Engineer: The target is copper resistance protein NlpE from Sphingomonas: MIRPGLMLAALLMAPAPAMAEPQGLPGHYYLSGMTEVGSELLLRGDGRYRWMLAYGALDLAVEGSWTRSGDMLTLVADPGTLAEDGMESIFARMVLRIEHDGALVPTENLRGAYRKAP

The starting nanobody, numbered sequentially, is: QVQLQESGGGLVQPGGSLRLSCIASGRNSTLRAIGWFRQVPGKERTFVSGIAQANGFLYYVNSVKGRFTISRDRAKNTVYLQMNSLKPEDTAVYYCAAFTLSEAPYYWGQGTQVTVSS

Predicted complex (target, then binder):
């Protein structure tokens, strides 16, 4: 016996809003294109970032602030999150090009691209 | 692998000058910076000056700013440290160092002695 009181409301097939990823930068990115290098970049909506690099005995973790100008993303480490008395200090300021597909490509000091996880 | 050979150390009076040279050889595709550390017996090596490979940006510890100048001759794969207005506290073994993304993040030369004494 069909249960007549359980008629499903006809769902209007309104077009779902386009759920295209917003073109915003905030997100969690992983470095690809460098063999044996693990690196992650977290960009927060409040203008803060966290960055880490793992390669052999090198293990760096950095926090700071990010800014955007056009297709360029600049990361500036907080004082004291990276040893300023060493050559690792080259990572205290990082500049990345924002590609049309949303990838973040380091302009110096690293190869590859940071991409959001699927 | 990066191999480094220092030269140019010696004995000099206070206020004098020396120029250190560091010849780099071997593969350097992972080289990110090259520069100088110094070590006083019984203490850790400390950073003196460095030059970033990608953009040529120069780094100096505060105690040497205005007295020491790092420079590079790319054709000779040589980095120089011009040391002026030398003080007794500059007495140390000076090491050339290369910062890399390889199995070892630092490669070191053998060191050259600098002695500043009356």
């Amino acid at each position: 016996m069909i249960r007549p009181g359980l008629m499903l409301a006809a769902l209007l097939m309104a077009p779902a809003p386009a759920m295209a990823e917003p073109q915003g930068l905030p997100g969690h990115y992983y470095l690809s294109g460098m063999t044996e290098v693990g690196s992650e970049l977290l960009l927060r909506g409040d203008g803060r970032y966290r960055w880490m690099l793992a390669y052999g005995a090198l293990d760096l973790a950095v926090e700071g602030s990010w800014t955007r100008s056009g297709d360029m993303l600049t990361l500036v480490a907080d004082p004291g999150t990276l040893a300023e008395d060493g050559m690792e200090s080259i990572f205290a300021r990082m500049v990345l090009r924002i590609e049309h597909d949303g990838a973040l490509v380091p302009t110096e000091n690293l190869r590859g691209a940071y991409r959001k996880a699927p | 692998q990066v191999q480094l050979q220092e030269s140019g150390g010696g004995l000099v009076q206070p206020g004098g000058s020396l120029r250190l040279s560091c010849i780099a050889s071997g593969r350097n595709s992972t080289l990110r910076a090259i520069g100088w550390f110094r070590q006083v017996p019984g203490k850790e090596r400390t950073f003196v000056s460095g030059i970033a490979q990608a953009n040529g940006f120069l780094y100096y510890v505060n105690s040497v700013k205005g007295r020491f100048t790092i420079s590079r001759d790319r054709a000779k794969n040589t980095v120089y440290l011009q040391m002026n207005s030398l003080k007794p506290e500059d007495t140390a073994v000076y090491y050339c160092a290369a910062f890399t993304l390889s199995e070892a993040p630092y490669y070191w030369g053998q060191g050259t002695q600098v002695t500043v004494s009356s």

Analyst: All structures and outcomes here are computed predictions, unverified by measurement.

Engineer: The binder's Ala104, in CDR3, makes no steady target contact. Does Ala104→Asn weaken binding?

Analyst: No, it is predicted to strengthen it, and this mutant becomes the current lead. Asn104 makes no steady contact either. The binder's Tyr59 now meets target Ser89, but the contacts don't clearly explain the gain.

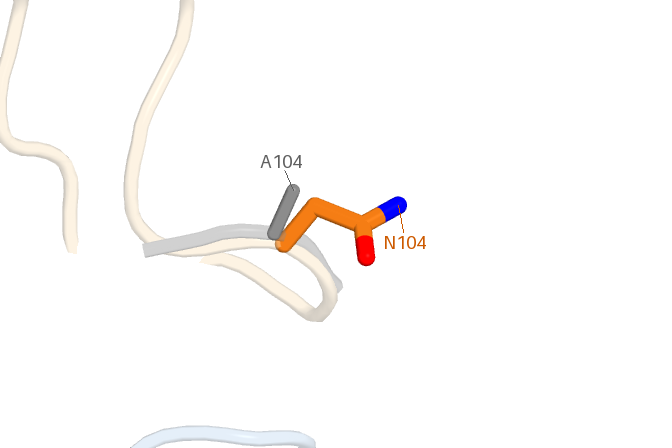
Ala104→Asn, with the old side chain gray and the new orange; target residues, blue in close-ups, are too distant to appear here. Throughout, dashed lines are the polar contacts of just the one model drawn; some don't hold up in repeat predictions, and the text doesn't count them.

Engineer: In CDR1, Arg32 lies against target Ile90 and Asn109, hydrogen-bonding to the latter's backbone. Does binding get worse or better with Arg32→Leu?

Analyst: Better, the predictions say, and the substitution is kept. Leu32 loses the hydrogen bond but retains both neighbours and adds target Phe91. The binder's Leu101 also gains target Met34 and Leu110, and its Glu103 meets target Tyr55. Leucine probably suits this hydrophobic patch better than a charged side chain.

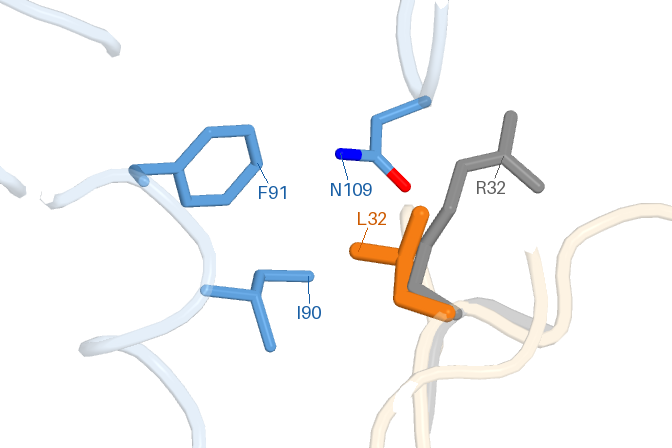
Arg32→Leu with target Ile90, Phe91 and Asn109.

Engineer: Pro105 in CDR3 rests on target Ala57 and Leu58. Classify Pro105→Gln as affinity-enhancing, affinity-reducing or neutral.

Analyst: Strongly affinity-reducing, as modelled. No reliable binding arrangement emerges. Proline's ring may both fit this nonpolar spot and hold the loop in shape.

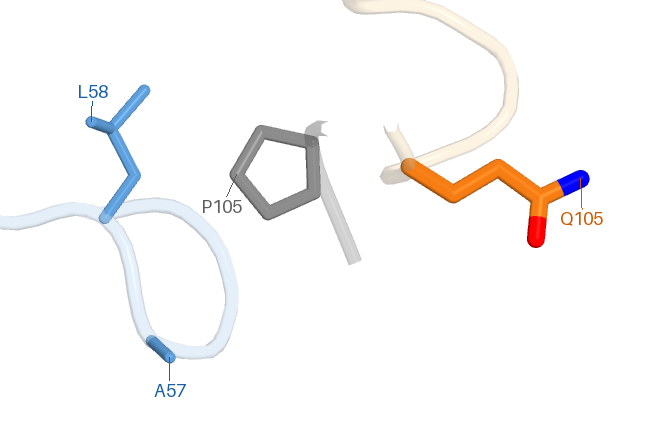
Pro105→Gln with target Ala57 and Leu58.

Engineer: Ser29 in CDR1 grazes target Arg111. Tyr106 in CDR3 lies against target Met87 and Glu88, hydrogen-bonding to Glu88 and the Met87 backbone. Does Ser29→Asp + Tyr106→Phe weaken binding?

Analyst: Yes, predicted binding falls sharply, and the binder cannot be placed with confidence. Losing the tyrosine hydroxyl is a plausible cause, though this mutant cannot separate the two substitutions.

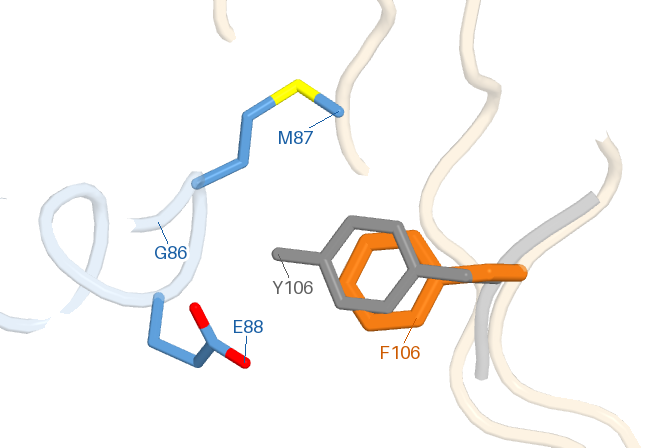
Tyr106→Phe, laid onto the earlier pose, with target Gly86, Met87 and Glu88.

Engineer: In CDR2, Phe57 has no steady contact and Tyr59 leans on target Ile90. Is binding worse or better with Phe57→Asp + Tyr59→Leu?

Analyst: It is expected to be better, and both join the current lead. Asp57 has no steady partner, while Leu59 only brushes target Met87, Ser89 and Ile90. These contacts don't explain the gain, and neither substitution can take sole credit.

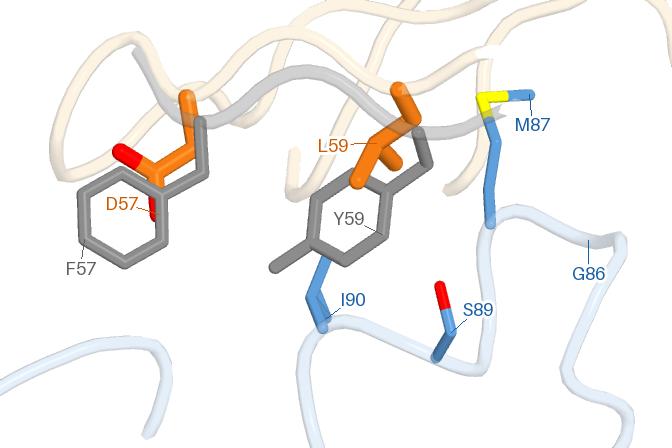
Phe57→Asp + Tyr59→Leu with target Gly86, Met87, Ser89 and Ile90.

Engineer: Ala54 in CDR2 sits against target Glu108. How would you classify Ala54→Lys?

Analyst: Strongly affinity-reducing, by prediction. Lys54 only skims target Thr107, Glu108 and Asn109, and the binder's Glu103 loses its packing against target Tyr55. Despite the opposite charge nearby, lysine may be too long to settle here.

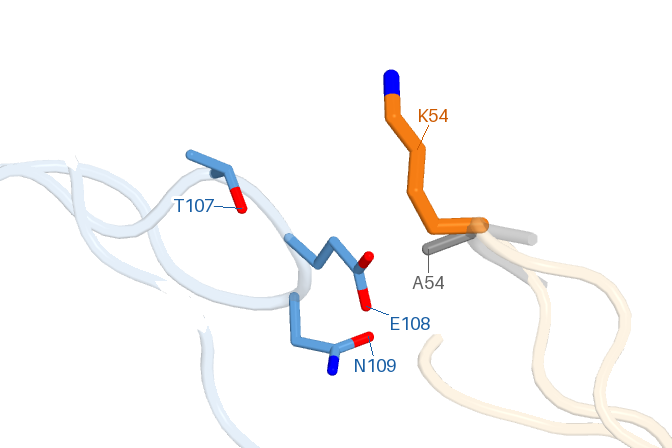
Ala54→Lys with target Thr107, Glu108 and Asn109.

Engineer: Phe99 in CDR3 nestles among target Leu58, Met87, Glu88, Ile90 and Phe91. Does Phe99→Ile weaken binding?

Analyst: Yes, the computed loss is large, with no dependable pose. Isoleucine is hydrophobic too, but probably cannot fill the space the broad aromatic ring spans.

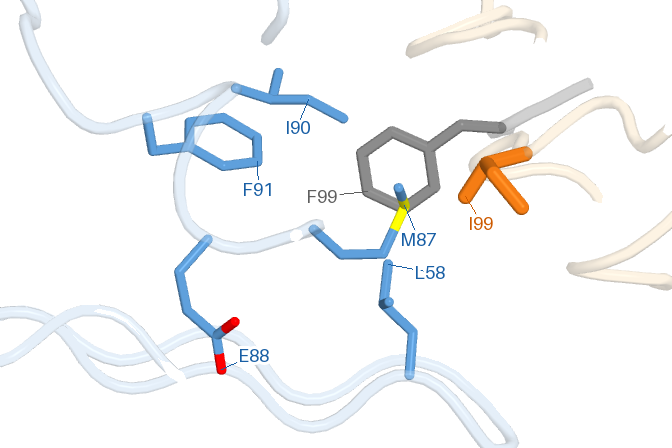
Phe99→Ile with target Leu58, Met87, Glu88, Ile90 and Phe91.

Engineer: In the current lead, Tyr106 contacts target Met87 and hydrogen-bonds to Glu88. Is Tyr106→Ile worse or better for binding?

Analyst: Far worse, as predicted, and the binder's placement becomes uncertain. Isoleucine has neither the ring nor the hydroxyl that seem to secure it against this target helix.

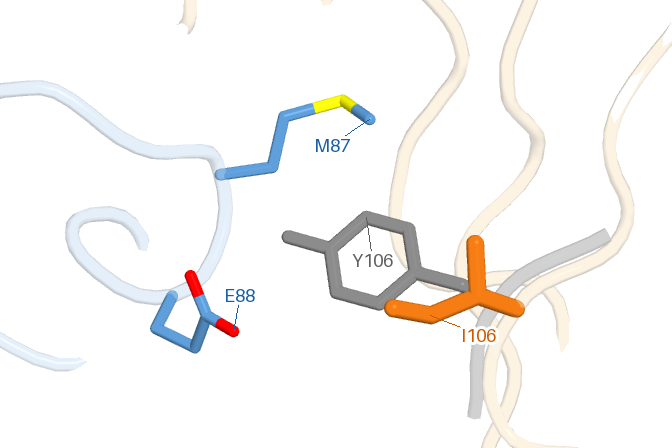
Tyr106→Ile, laid onto the earlier pose, with target Met87 and Glu88.

Engineer: Ala52 in CDR2 lightly touches target Ile90. Classify Ala52→Asp.

Analyst: Predicted to be severely affinity-reducing, with no convincing complex. Burying a charge beside that hydrophobic side chain is probably costly.

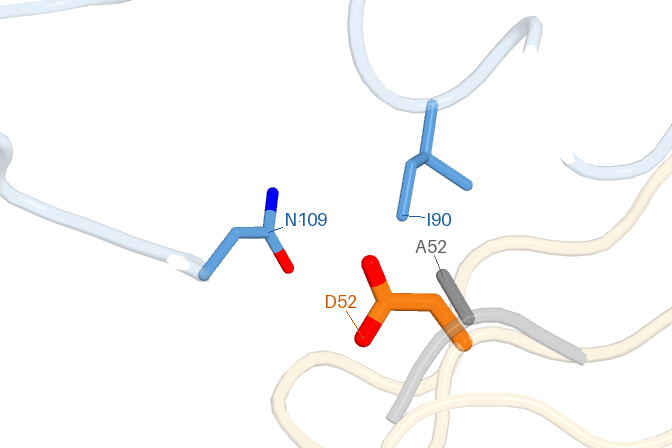
Ala52→Asp, laid onto the earlier pose, with target Ile90 and Asn109.

Engineer: Leu59 in CDR2 brushes target Met87, Ser89 and Ile90. Does Leu59→Asn weaken binding?

Analyst: Yes, modelled binding is much weaker. Asn59 hydrogen-bonds to target Ser89, but the binder shifts. Tyrosine and leucine both offer nonpolar surface here, which the new bond apparently cannot replace.

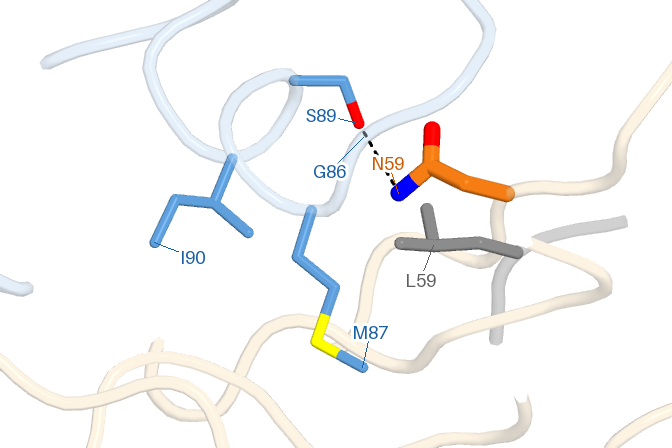
Leu59→Asn with target Gly86, Met87, Ser89 and Ile90.

Engineer: The binder's Ala52 grazes target Ile90, and Ser102 in CDR3 grazes target Tyr55 and Leu58. Does binding get worse or better with Ala52→Ile + Ser102→Gly?

Analyst: Much worse, in the predictions. Ile52 presses against target Ile90, Gly102 skims target Glu36 and Tyr55, and the binder's Pro105 gains that tyrosine. However, the binder's Leu32 loses target Phe91, and its Asn55 lets go of target Glu108. Added bulk, a looser loop or both could be responsible.

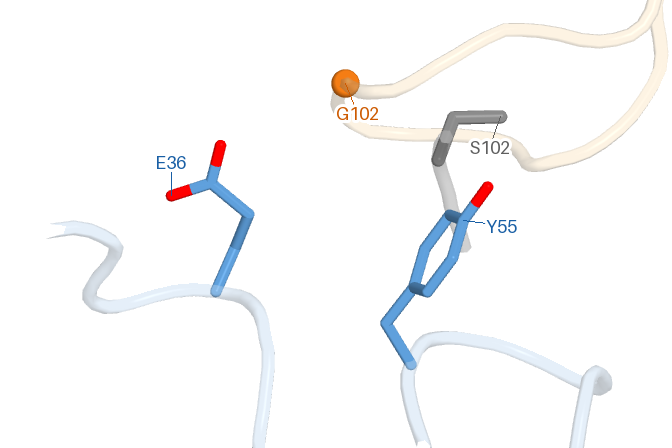
Ser102→Gly with target Glu36 and Tyr55.

Engineer: Back to the binder's Tyr106, lying on target Met87 and hydrogen-bonded to Glu88. How do you classify Tyr106→Phe alone?

Analyst: Strongly affinity-reducing, as computed, with no trustworthy pose. Only the hydroxyl is removed, which suggests its bond to target Glu88 is crucial. This substitution could also suffice to explain the earlier loss alongside Ser29→Asp.

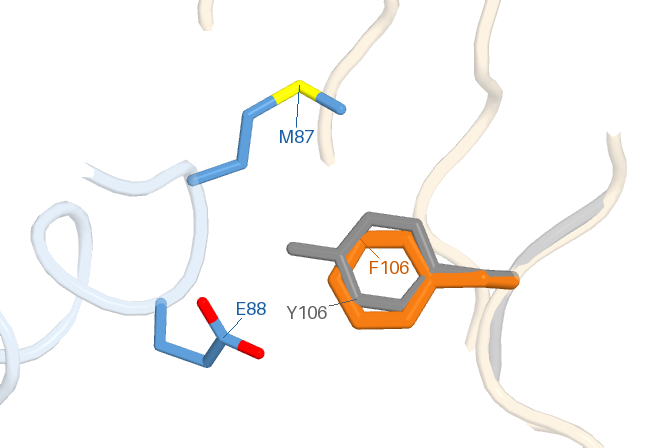
Tyr106→Phe, laid onto the earlier pose, with target Met87 and Glu88.

Engineer: Glu103 in CDR3 contacts target Tyr55 and Gly56, shares a backbone hydrogen bond with Ala57, and sits near the like-charged Glu36. Does Glu103→Leu weaken binding?

Analyst: No, predicted binding looks about the same, so the current lead keeps Glu103. Leu103 retains the backbone bond and target Tyr55, but loses Gly56. Relieving the repulsion may offset that loss, or the side chain may matter little.

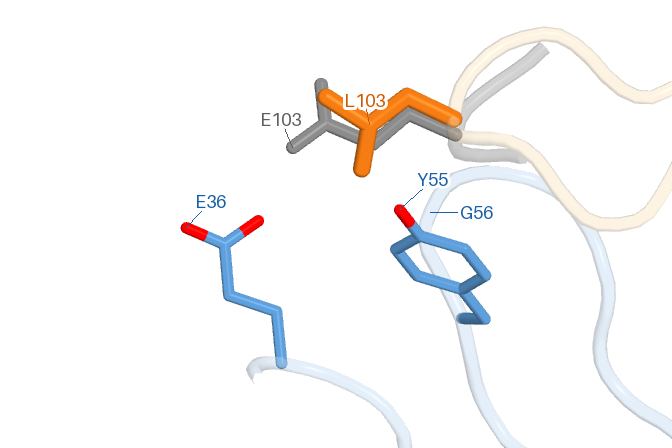
Glu103→Leu with target Glu36, Tyr55 and Gly56.

Engineer: Ala33 in CDR1 abuts target Met87, while the binder's Ser102 just reaches target Tyr55 and Leu58. Is Ala33→Leu + Ser102→Met worse or better?

Analyst: It is expected to bind far worse, and no reliable pose remains. Leucine may crowd target Met87, but the change at binder position 102 could also be responsible.

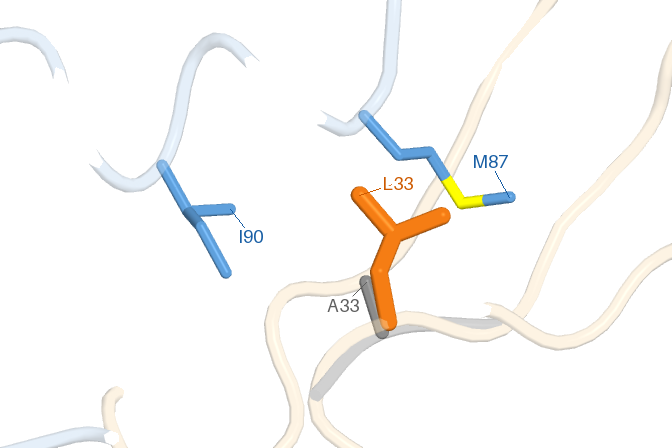
Ala33→Leu, laid onto the earlier pose, with target Met87 and Ile90.

Engineer: Classify Tyr106→Leu, again replacing the binder's partner for target Met87 and Glu88.

Analyst: Sharply affinity-reducing, by prediction, leaving the binding arrangement unclear. Like isoleucine and phenylalanine, leucine cannot supply the side-chain hydrogen bond, so hydrophobicity alone seems insufficient.

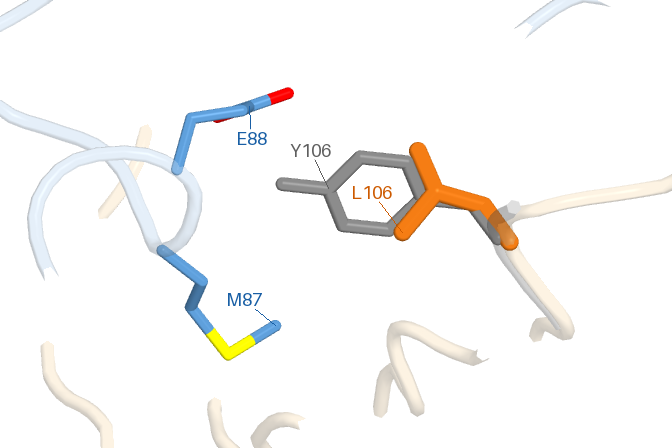
Tyr106→Leu, laid onto the earlier pose, with target Met87 and Glu88.

Engineer: Gly50 in CDR2 makes glancing contact with target Met87. Does Gly50→Asp weaken binding?

Analyst: Yes, the predicted drop is large. The binder sits differently, with Asp50 against target Gly56 and Ala57 and hydrogen-bonded to the latter's backbone. The original arrangement probably cannot accommodate a charged side chain beside the methionine.

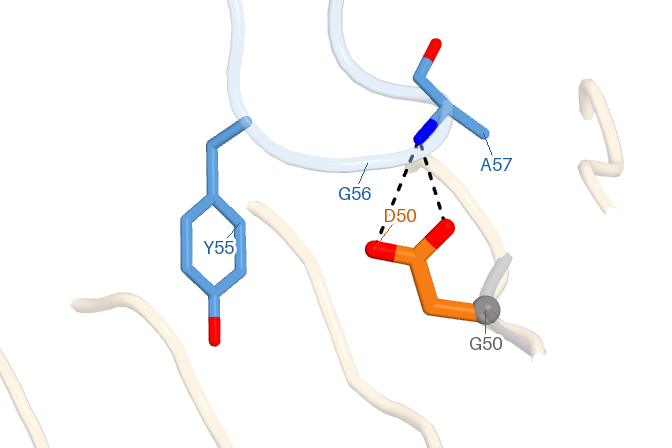
Gly50→Asp, with the old binder laid onto the new pose, beside target Tyr55, Gly56 and Ala57.

Engineer: Asn55 in CDR2 touches and hydrogen-bonds to target Glu108. Does binding get worse or better with Asn55→Lys?

Analyst: Worse, as modelled. Lys55 still touches that glutamate but loses the hydrogen bond. Asparagine's geometry seems to count for more than an opposite charge.

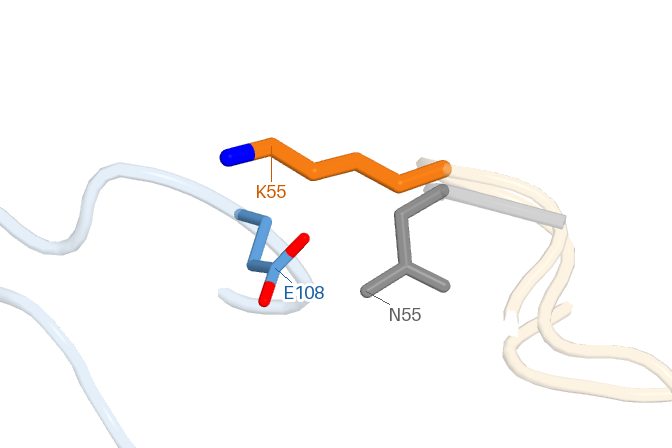
Asn55→Lys with target Glu108.

Engineer: Which design is best overall?

Analyst: The one carrying Arg32→Leu + Phe57→Asp + Tyr59→Leu + Ala104→Asn. It is predicted to bind far better than the start, with a confidently modelled interface: QVQLQESGGGLVQPGGSLRLSCIASGRNSTLLAIGWFRQVPGKERTFVSGIAQANGDLLYVNSVKGRFTISRDRAKNTVYLQMNSLKPEDTAVYYCAAFTLSENPYYWGQGTQVTVSS

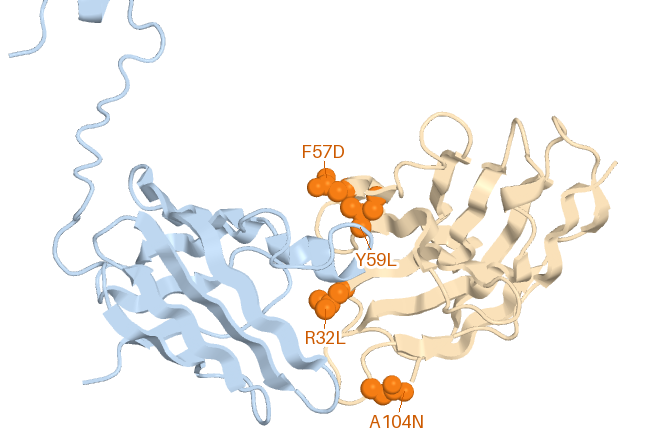
The final complex, with the target pale blue, the binder pale orange and the substituted side chains as orange spheres.

Engineer: What does this target want from a binder?

Analyst: The predictions favor hydrophobic cover for target Leu58, Met87, Ile90 and Phe91. The binder supplies it with aromatic Phe99, rigid Pro105, small Ala33, framework Phe47, and leucine rather than arginine at 32. Its Leu101 extends that cover to target Met34, Tyr55 and Leu110, though Phe47 and Leu101 are untested by substitution.

They also favor neutral hydrogen-bond donors facing the target's glutamates: the binder's Tyr106, hydroxyl intact, for Glu88, and its Asn55 for Glu108. On the binder, they argue against aspartate at 50 or 52, lysine at 54 or 55, asparagine at 59, and trading away the rings at 99, 105 or 106.